# Designing an antibody Fv against KhpA

The target is the RNA-binding protein KhpA from Eubacteriales.

Target sequence: MKELVEVIARSLVDNPSEVSVNELQGEQSIILELKVAPEDMGKVIGKQGRIAKAIRTVVKAAAIKDDKKVVVEIIDVKS

Starting design, numbered sequentially along each chain: VH: QVQLQQSGPRLVRPSQTLSLTCAISGDSISKADRFWSWIRQSPSRGLEWLGRTNVYSGGRDDYAVSVKSRITVNPDTSRNQFTLQLNSVTPEDTALYYCARAGGPDPSRANTLAYWGQGTLVTVSS VL: QSALTQPASVSGSPGQSITISCTGTSSDIGRYDDVSWYQQHPDKAPKVLLYEVSERPSGVSSRFSGSKSGNTASLTISGLQAEDQADYHCSSSADDDEVVFGGGTKLTVL

Folding the sequences together gives this model.
């Protein structure tokens, strides 16, 4: 899951070297924290959130095979 | 728990500016995939979506055509809140105003309003 | 005038199914698969029941289902219960990055 999110995000941004994903264990789910450069935030969110939705849809489909609930959060590199 | 707490005046005179505030707890306005909206409700027109802001939209806030010339929705990251400013109000702007959040992990659509404030009844009258 | 047309009222008996329609145009419901339905009890804020035409958020009963054909979306409530008595609103994405709502439907459970 983590690598999938990284590959998708790196293909969308102008600063692929600033892309990272941190995996955290939540209570009932796995949390993937996607970090991108501040100037690339709009590229991973997209208009009306359409790109963020697409990323989450792909992750959700992949997570079905692992029988896990996966949550994607998009956060600032410096946060 | 995401909670939206509204504040602002309940009476505004015609031609003045209506300003409302929505304070956020249990979430952060600085998260990139959050869409913060204002909606109003009146007996004659039902629910009306007014507009939304996203902190990282690059100034690409979206507003309803009917109010676009008079409305601004502003995020305030330092106070974890966002505001509605509606200029040049008339009695037809009398309504129950709601703030709401869309986006985030579930549901993650900009147009699905999953969290709502308590509502503020604003009367525009002399 | 609301951009989407809903019946002003519908009624049903406990245990039955009812359907509420929401009709728009090729510039909203006909173009986008982004219909949401909201339930609103008196003096309460709306609560999302369905989004993306037919998806249910966590915690929403499977008695609520949605569909769309052409410019018309439908909410179906099966196994009607007294607490389903409320106002129901549809919404859709529209051209020019707008969101439009229906006029609302009052459901009475008899």

Every structure and every effect on binding described here comes from computation, not experiment.

## VH Arg34 to Leu, Phe35 to Asp

What happens in CDR-H1 with leucine in place of VH Arg34 and aspartate in place of VH Phe35?

The mutant comes out far behind the starting design in the prediction. Arg34 forms a salt bridge with target Glu73, and Phe35 rests against target Gln48 and Gly49. Losing the charge or the ring could matter, but the mutant cannot be placed reliably on the target.

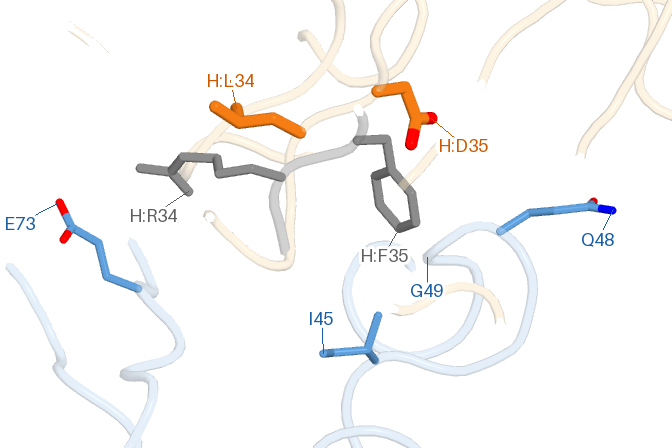
VH Leu34 and Asp35 with target Ile45, Gln48, Gly49 and Glu73; old side chains are gray, new ones orange and target residues blue. Throughout, dashed lines are the polar contacts of just the one model drawn; the text follows the consensus of the predictions, so the two can differ.

## VH Tyr56 to Trp

How does CDR-H2 fare with tryptophan in place of VH Tyr56?

It comes out ahead in the prediction and becomes the running best. Tyrosine lies against target Met41 and hydrogen-bonds to target Asp76. Tryptophan gives up that bond but reaches both Met41 and Ile45, so its larger ring probably suits this hydrophobic helical patch. Nearby, VH Asp33 gains contact with target Ile45, while VH Ser57 meets target Pro38 and adds a backbone hydrogen bond to Asp76.

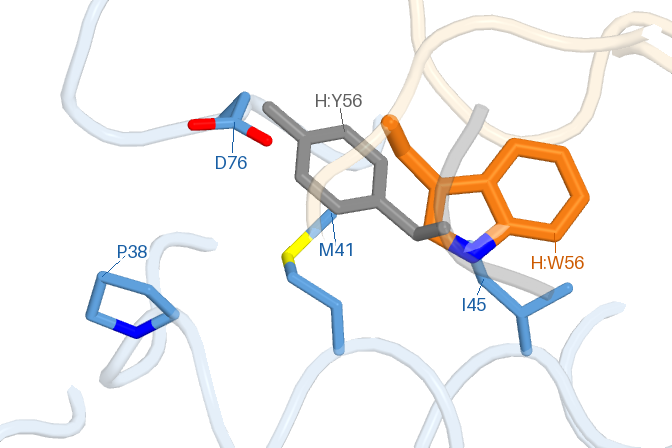
VH Trp56 in place of tyrosine, with target Pro38, Met41, Ile45 and Asp76.

## VH Phe35 to Arg, Ser57 to Tyr

What follows from arginine in place of VH Phe35 and tyrosine in place of VH Ser57?

In the prediction, this pair comes out behind the running best. Arg35 loses the ring's contact with target Gly49. Tyr57 only grazes target Met41, whereas serine engages target Pro38 and Asp76. The salt bridge from VL Asp97 to target Lys47 also disappears. Either substitution could be responsible.

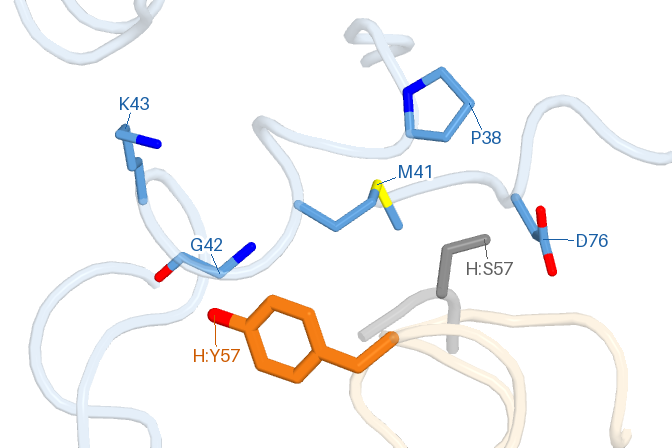
VH Tyr57 in place of serine, with target Pro38, Met41 and Asp76.

## VH Trp56 to Phe, Ser57 to Arg

What about phenylalanine in place of VH Trp56 and arginine in place of VH Ser57?

The prediction puts this mutant far behind. The smaller ring touches target Met41 and Gly42 but no longer Ile45. Arg57 trades serine's contacts for a glancing approach to target Lys47, and VH Ala32 leaves target Ile74. Poorer hydrophobic coverage and lost hydrogen bonds may both contribute.

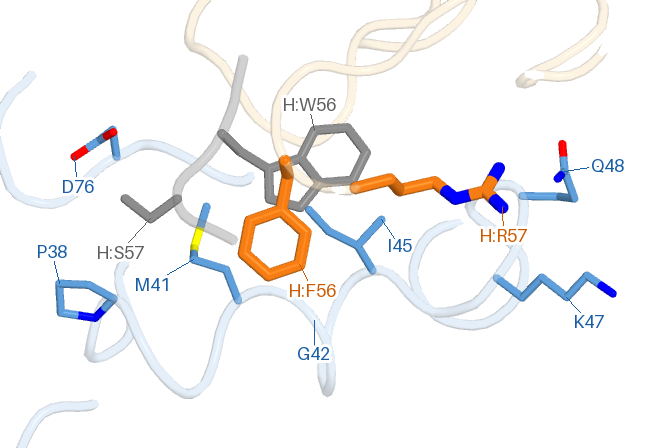
VH Phe56 and Arg57 with target Met41, Gly42, Ile45 and Lys47.

## VH Arg60 to Ala, Asn111 to Thr

Where does the design land with alanine in place of VH Arg60 and threonine in place of VH Asn111?

It comes out behind in the prediction. In CDR-H2, Ala60 removes a positive charge near target Lys47, but in CDR-H3, Thr111 loses asparagine's hydrogen bond to target Gln48. That loss may outweigh any relief of repulsion, although packing around CDR-H1 also shifts.

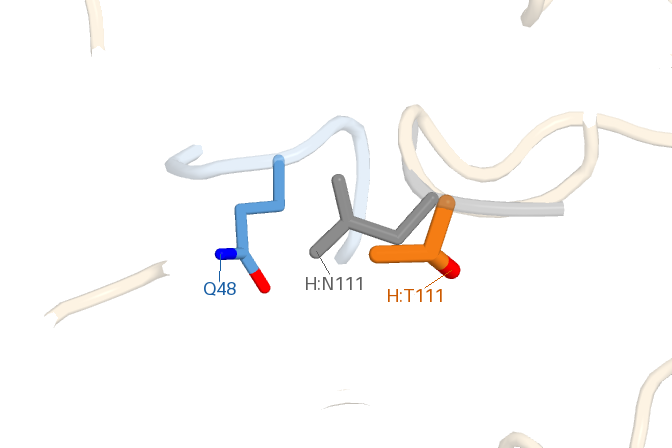
VH Thr111 in place of asparagine, with target Gln48.

## VH Ala32 to Val, VL Asp97 to Glu

What is the effect of valine in place of VH Ala32 and glutamate in place of VL Asp97?

Together they come out far behind in the prediction. Ala32 sits against target Ile74, and Asp97 in CDR-L3 pairs with target Lys47. Both replacements keep the chemistry but add bulk, so crowding is possible, though no trustworthy model of the complex emerges to show it.

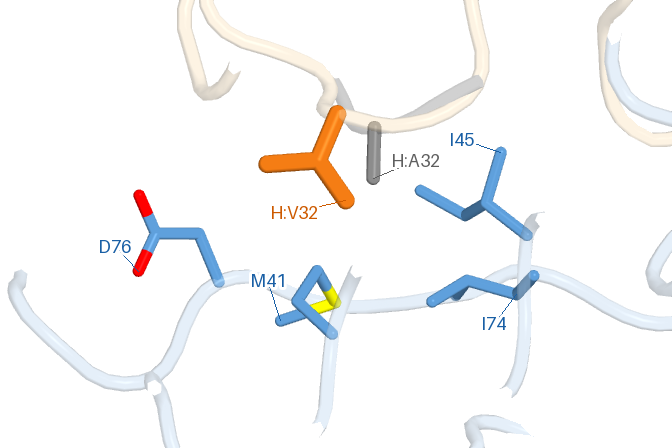
VH Val32 in place of alanine, with target Met41, Ile45 and Ile74.

## VH Ser57 to Pro, VL Asp95 to Gly

How do proline in place of VH Ser57 and glycine in place of VL Asp95 perform?

They come out ahead in the prediction, and both join the running best. Pro57 stays against target Pro38 but loses serine's hydrogen bonds to target Asp76. VL position 95 has no lasting contact before or after, and VL Asp97 loses its salt bridge to target Lys47. These contacts do not explain the gain; proline may stiffen its loop in a useful shape.

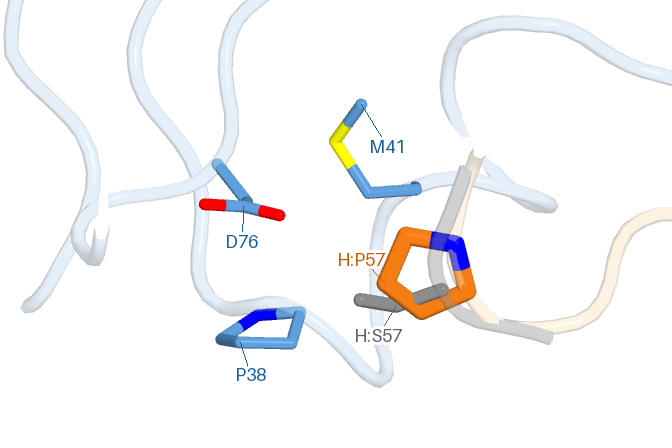
VH Pro57 in place of serine, with target Pro38, Met41 and Asp76.

## VH Ser108 to Trp

What does tryptophan in place of VH Ser108 do in CDR-H3?

This mutant comes out far behind in the prediction. Serine nestles against target Lys53 and hydrogen-bonds to target Arg56, both helical residues. Tryptophan holds neither, and VH Lys31 loses a salt bridge to target Glu73. The large ring probably cannot fit where serine does.

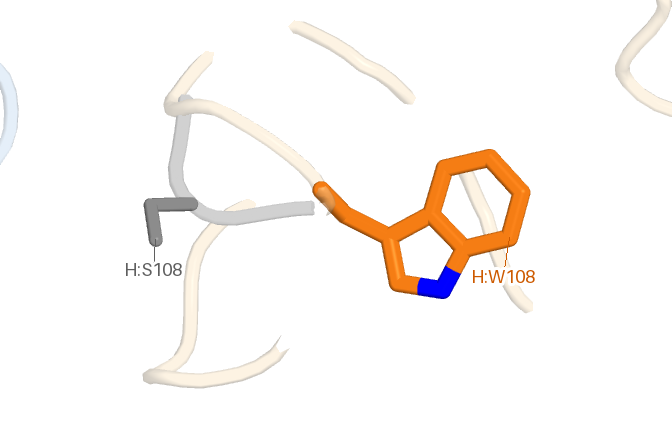
VH Trp108 in place of serine, with the old binder overlaid on the new pose and no target residue near enough to draw.

## VH Phe35 to Thr, VL Asp96 to Arg

What results from threonine in place of VH Phe35 and arginine in place of VL Asp96?

The pair lands far behind in the prediction, with no dependable bound arrangement. Threonine removes the ring covering target Gly49. Asp96 makes a backbone hydrogen bond to target Gln48, and reversing its charge near target Lys47 could be repulsive. The two effects cannot be separated.

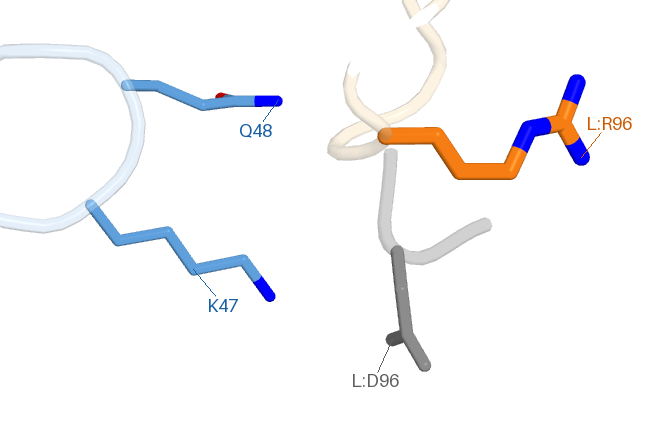
VL Arg96 in place of aspartate, with target Lys47 and Gln48.

## VH Asp33 to Phe

How does the design respond to phenylalanine in place of VH Asp33?

It comes out far behind in the prediction. Aspartate touches target Ile45 and forms a salt bridge with target Arg56, despite lying near the like-charged target Glu73. The mutant's placement is uncertain, but the result suggests that a small acid suits this spot better than a bulky hydrophobe.

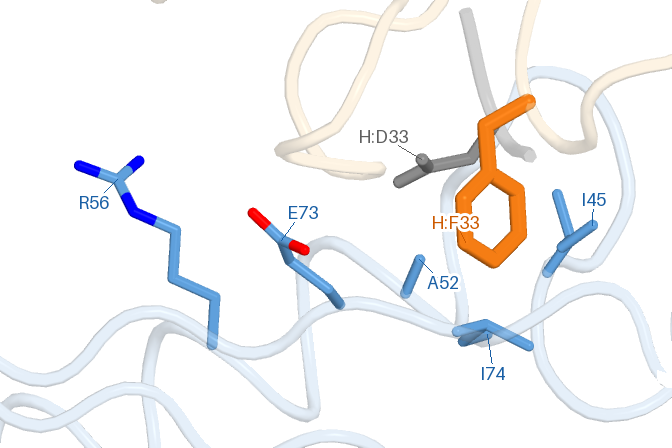
VH Phe33 in place of aspartate, with target Ile45, Arg56 and Glu73.

## VH Phe35 to Met, VL Asp97 to Ser

What changes with methionine in place of VH Phe35 and serine in place of VL Asp97?

The prediction leaves this mutant far behind. Methionine merely brushes target Gln48 and Gly49, Ser97 loses a faint contact with target Lys47, and VH Arg109 now lies near the positive target Lys53. A flat ring may cover Gly49 better than a flexible chain, though this pair does not isolate that effect.

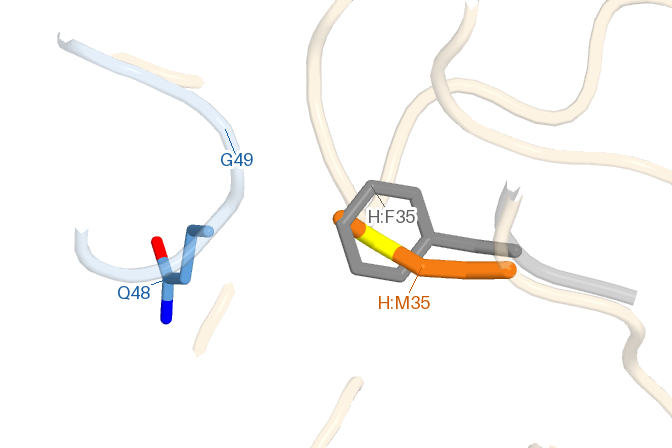
VH Met35 in place of phenylalanine, with target Gln48 and Gly49.

## VL Asp96 to Glu

How does glutamate in place of VL Asp96 compare?

It comes out behind in the prediction. The longer acid keeps the backbone hydrogen bond to target Gln48 and adds a salt bridge to target Lys47, so the contacts do not account for the result. An extra ion pair is no guarantee of stronger predicted binding.

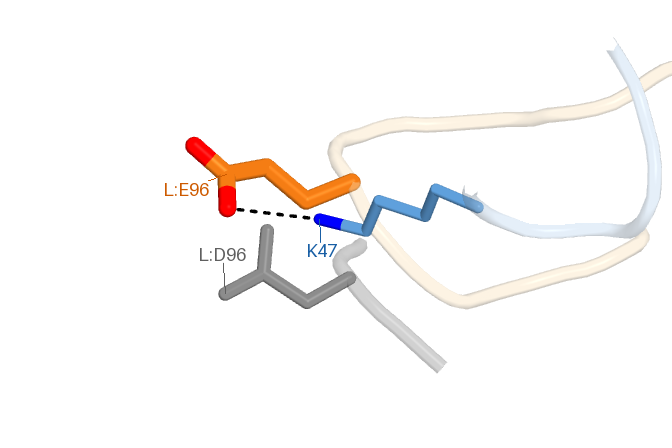
VL Glu96 in place of aspartate, with target Lys47.

## VH Pro57 to Ser, VL Ser93 to Ala

What happens with serine in place of VH Pro57 and alanine in place of VL Ser93?

This combination comes out far behind in the prediction. The restored serine scarcely reaches target Pro38 and does not recover its bonds to target Asp76. Ala93 loses a light touch on target Gln48, although VH Asn111 gains a hydrogen bond there. This fits a useful role for proline without proving one.

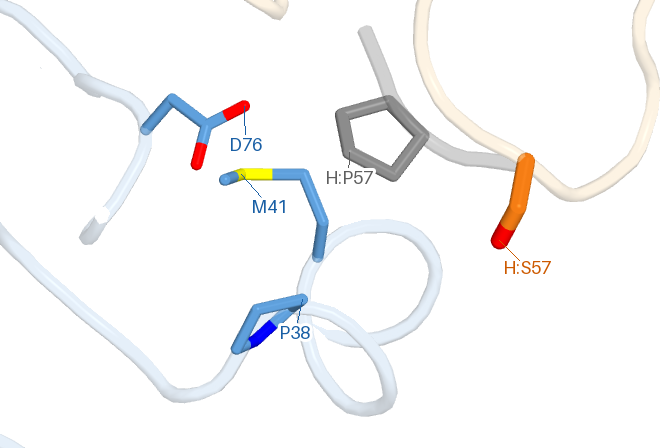
VH Ser57 in place of proline, with target Pro38, Met41 and Asp76.

## VH Ser108 to Gly, VL Asp96 to Arg

Where do glycine in place of VH Ser108 and arginine in place of VL Asp96 leave the design?

It ends up behind in the prediction. Lacking a hydroxyl, Gly108 loses the bond to target Arg56 and only skims target Gly49 and Lys53. Arg96 loses the backbone bond to target Gln48. A regained salt bridge between VL Asp97 and target Lys47 apparently does not compensate.

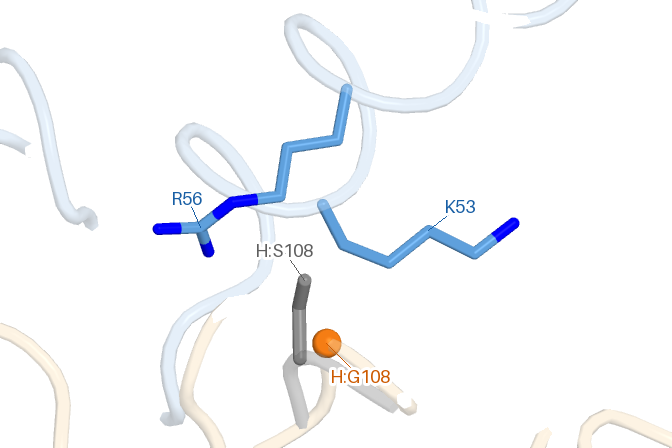
VH Gly108 in place of serine, with target Lys53 and Arg56.

## VH Pro107 to Tyr, Arg109 to Ile

How does CDR-H3 fare with tyrosine in place of VH Pro107 and isoleucine in place of VH Arg109?

The mutant comes out ahead in the prediction and becomes the running best. Position 107 makes no persistent contact either way. Ile109 gives up arginine's hydrogen bond to the target Gln48 backbone but still lies against target Arg50 and Lys53, plausibly with less repulsion. VH Arg52, VH Pro105 and VL Tyr32 gain contacts with target Gln48, Glu73 and Arg50, respectively. Neither substitution can be credited alone.

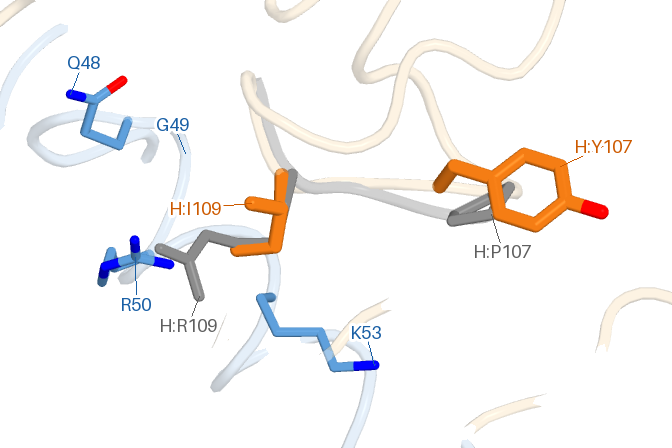
VH Tyr107 and Ile109 with target Gln48, Gly49, Arg50 and Lys53.

## VH Ile109 to Ser, VL Arg31 to Gly

What follows from serine in place of VH Ile109 and glycine in place of VL Arg31?

The mutant comes out about level in the prediction, and the running best stands. Ser109 loses the packing against target Arg50 and Lys53, while position 31 in CDR-L1 has no stable contact in either form. New bonds from VL Gly95 and Asp96 to target Arg50 may offset the loss.

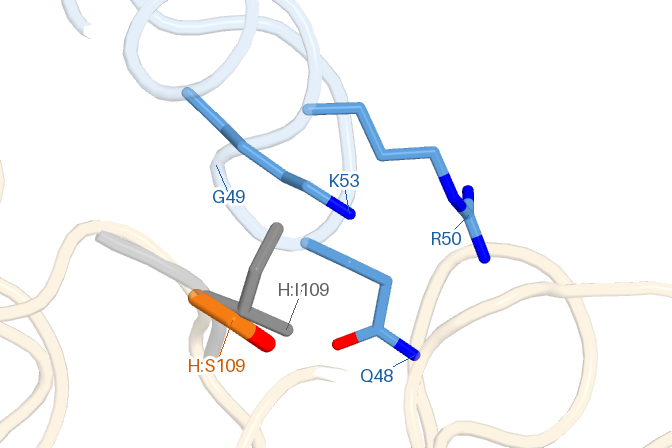
VH Ser109 in place of isoleucine, with target Gln48, Arg50 and Lys53.

## What KhpA wants from a binder

The overall best carries VH Trp56, Pro57, Tyr107 and Ile109 with VL Gly95. It comes out far ahead of the start in the prediction, with a confidently modelled interface.

Final design: VH: QVQLQQSGPRLVRPSQTLSLTCAISGDSISKADRFWSWIRQSPSRGLEWLGRTNVWPGGRDDYAVSVKSRITVNPDTSRNQFTLQLNSVTPEDTALYYCARAGGPDYSIANTLAYWGQGTLVTVSS VL: QSALTQPASVSGSPGQSITISCTGTSSDIGRYDDVSWYQQHPDKAPKVLLYEVSERPSGVSSRFSGSKSGNTASLTISGLQAEDQADYHCSSSAGDDEVVFGGGTKLTVL

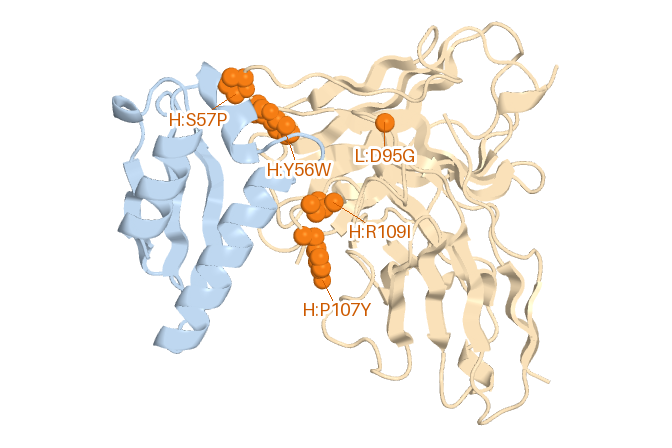
The final complex, with the target pale blue, the binder pale orange and side chains that differ from the start as orange spheres.

The predictions favor hydrophobic cover for target Pro38, Met41 and Ile45: tryptophan at VH 56 and, less certainly, proline at VH 57. Target Arg56 is best met by small polar partners, VH Asp33 and Ser108, and a large aromatic at either position is heavily penalized.

Paired substitutions give weaker support for keeping VH Arg34 opposite target Glu73, the VH Phe35 ring over target Gly49, and an uncharged residue at VH 109 near target Arg50 and Lys53. In the final model, VL Glu52 pairs with target Lys53, and VL Asp96 engages target Lys47 and Gln48. The predictions favor keeping that short acid over glutamate, and avoiding new arginines near this positively charged face, since every mutant that introduces one comes out behind, though always alongside another substitution.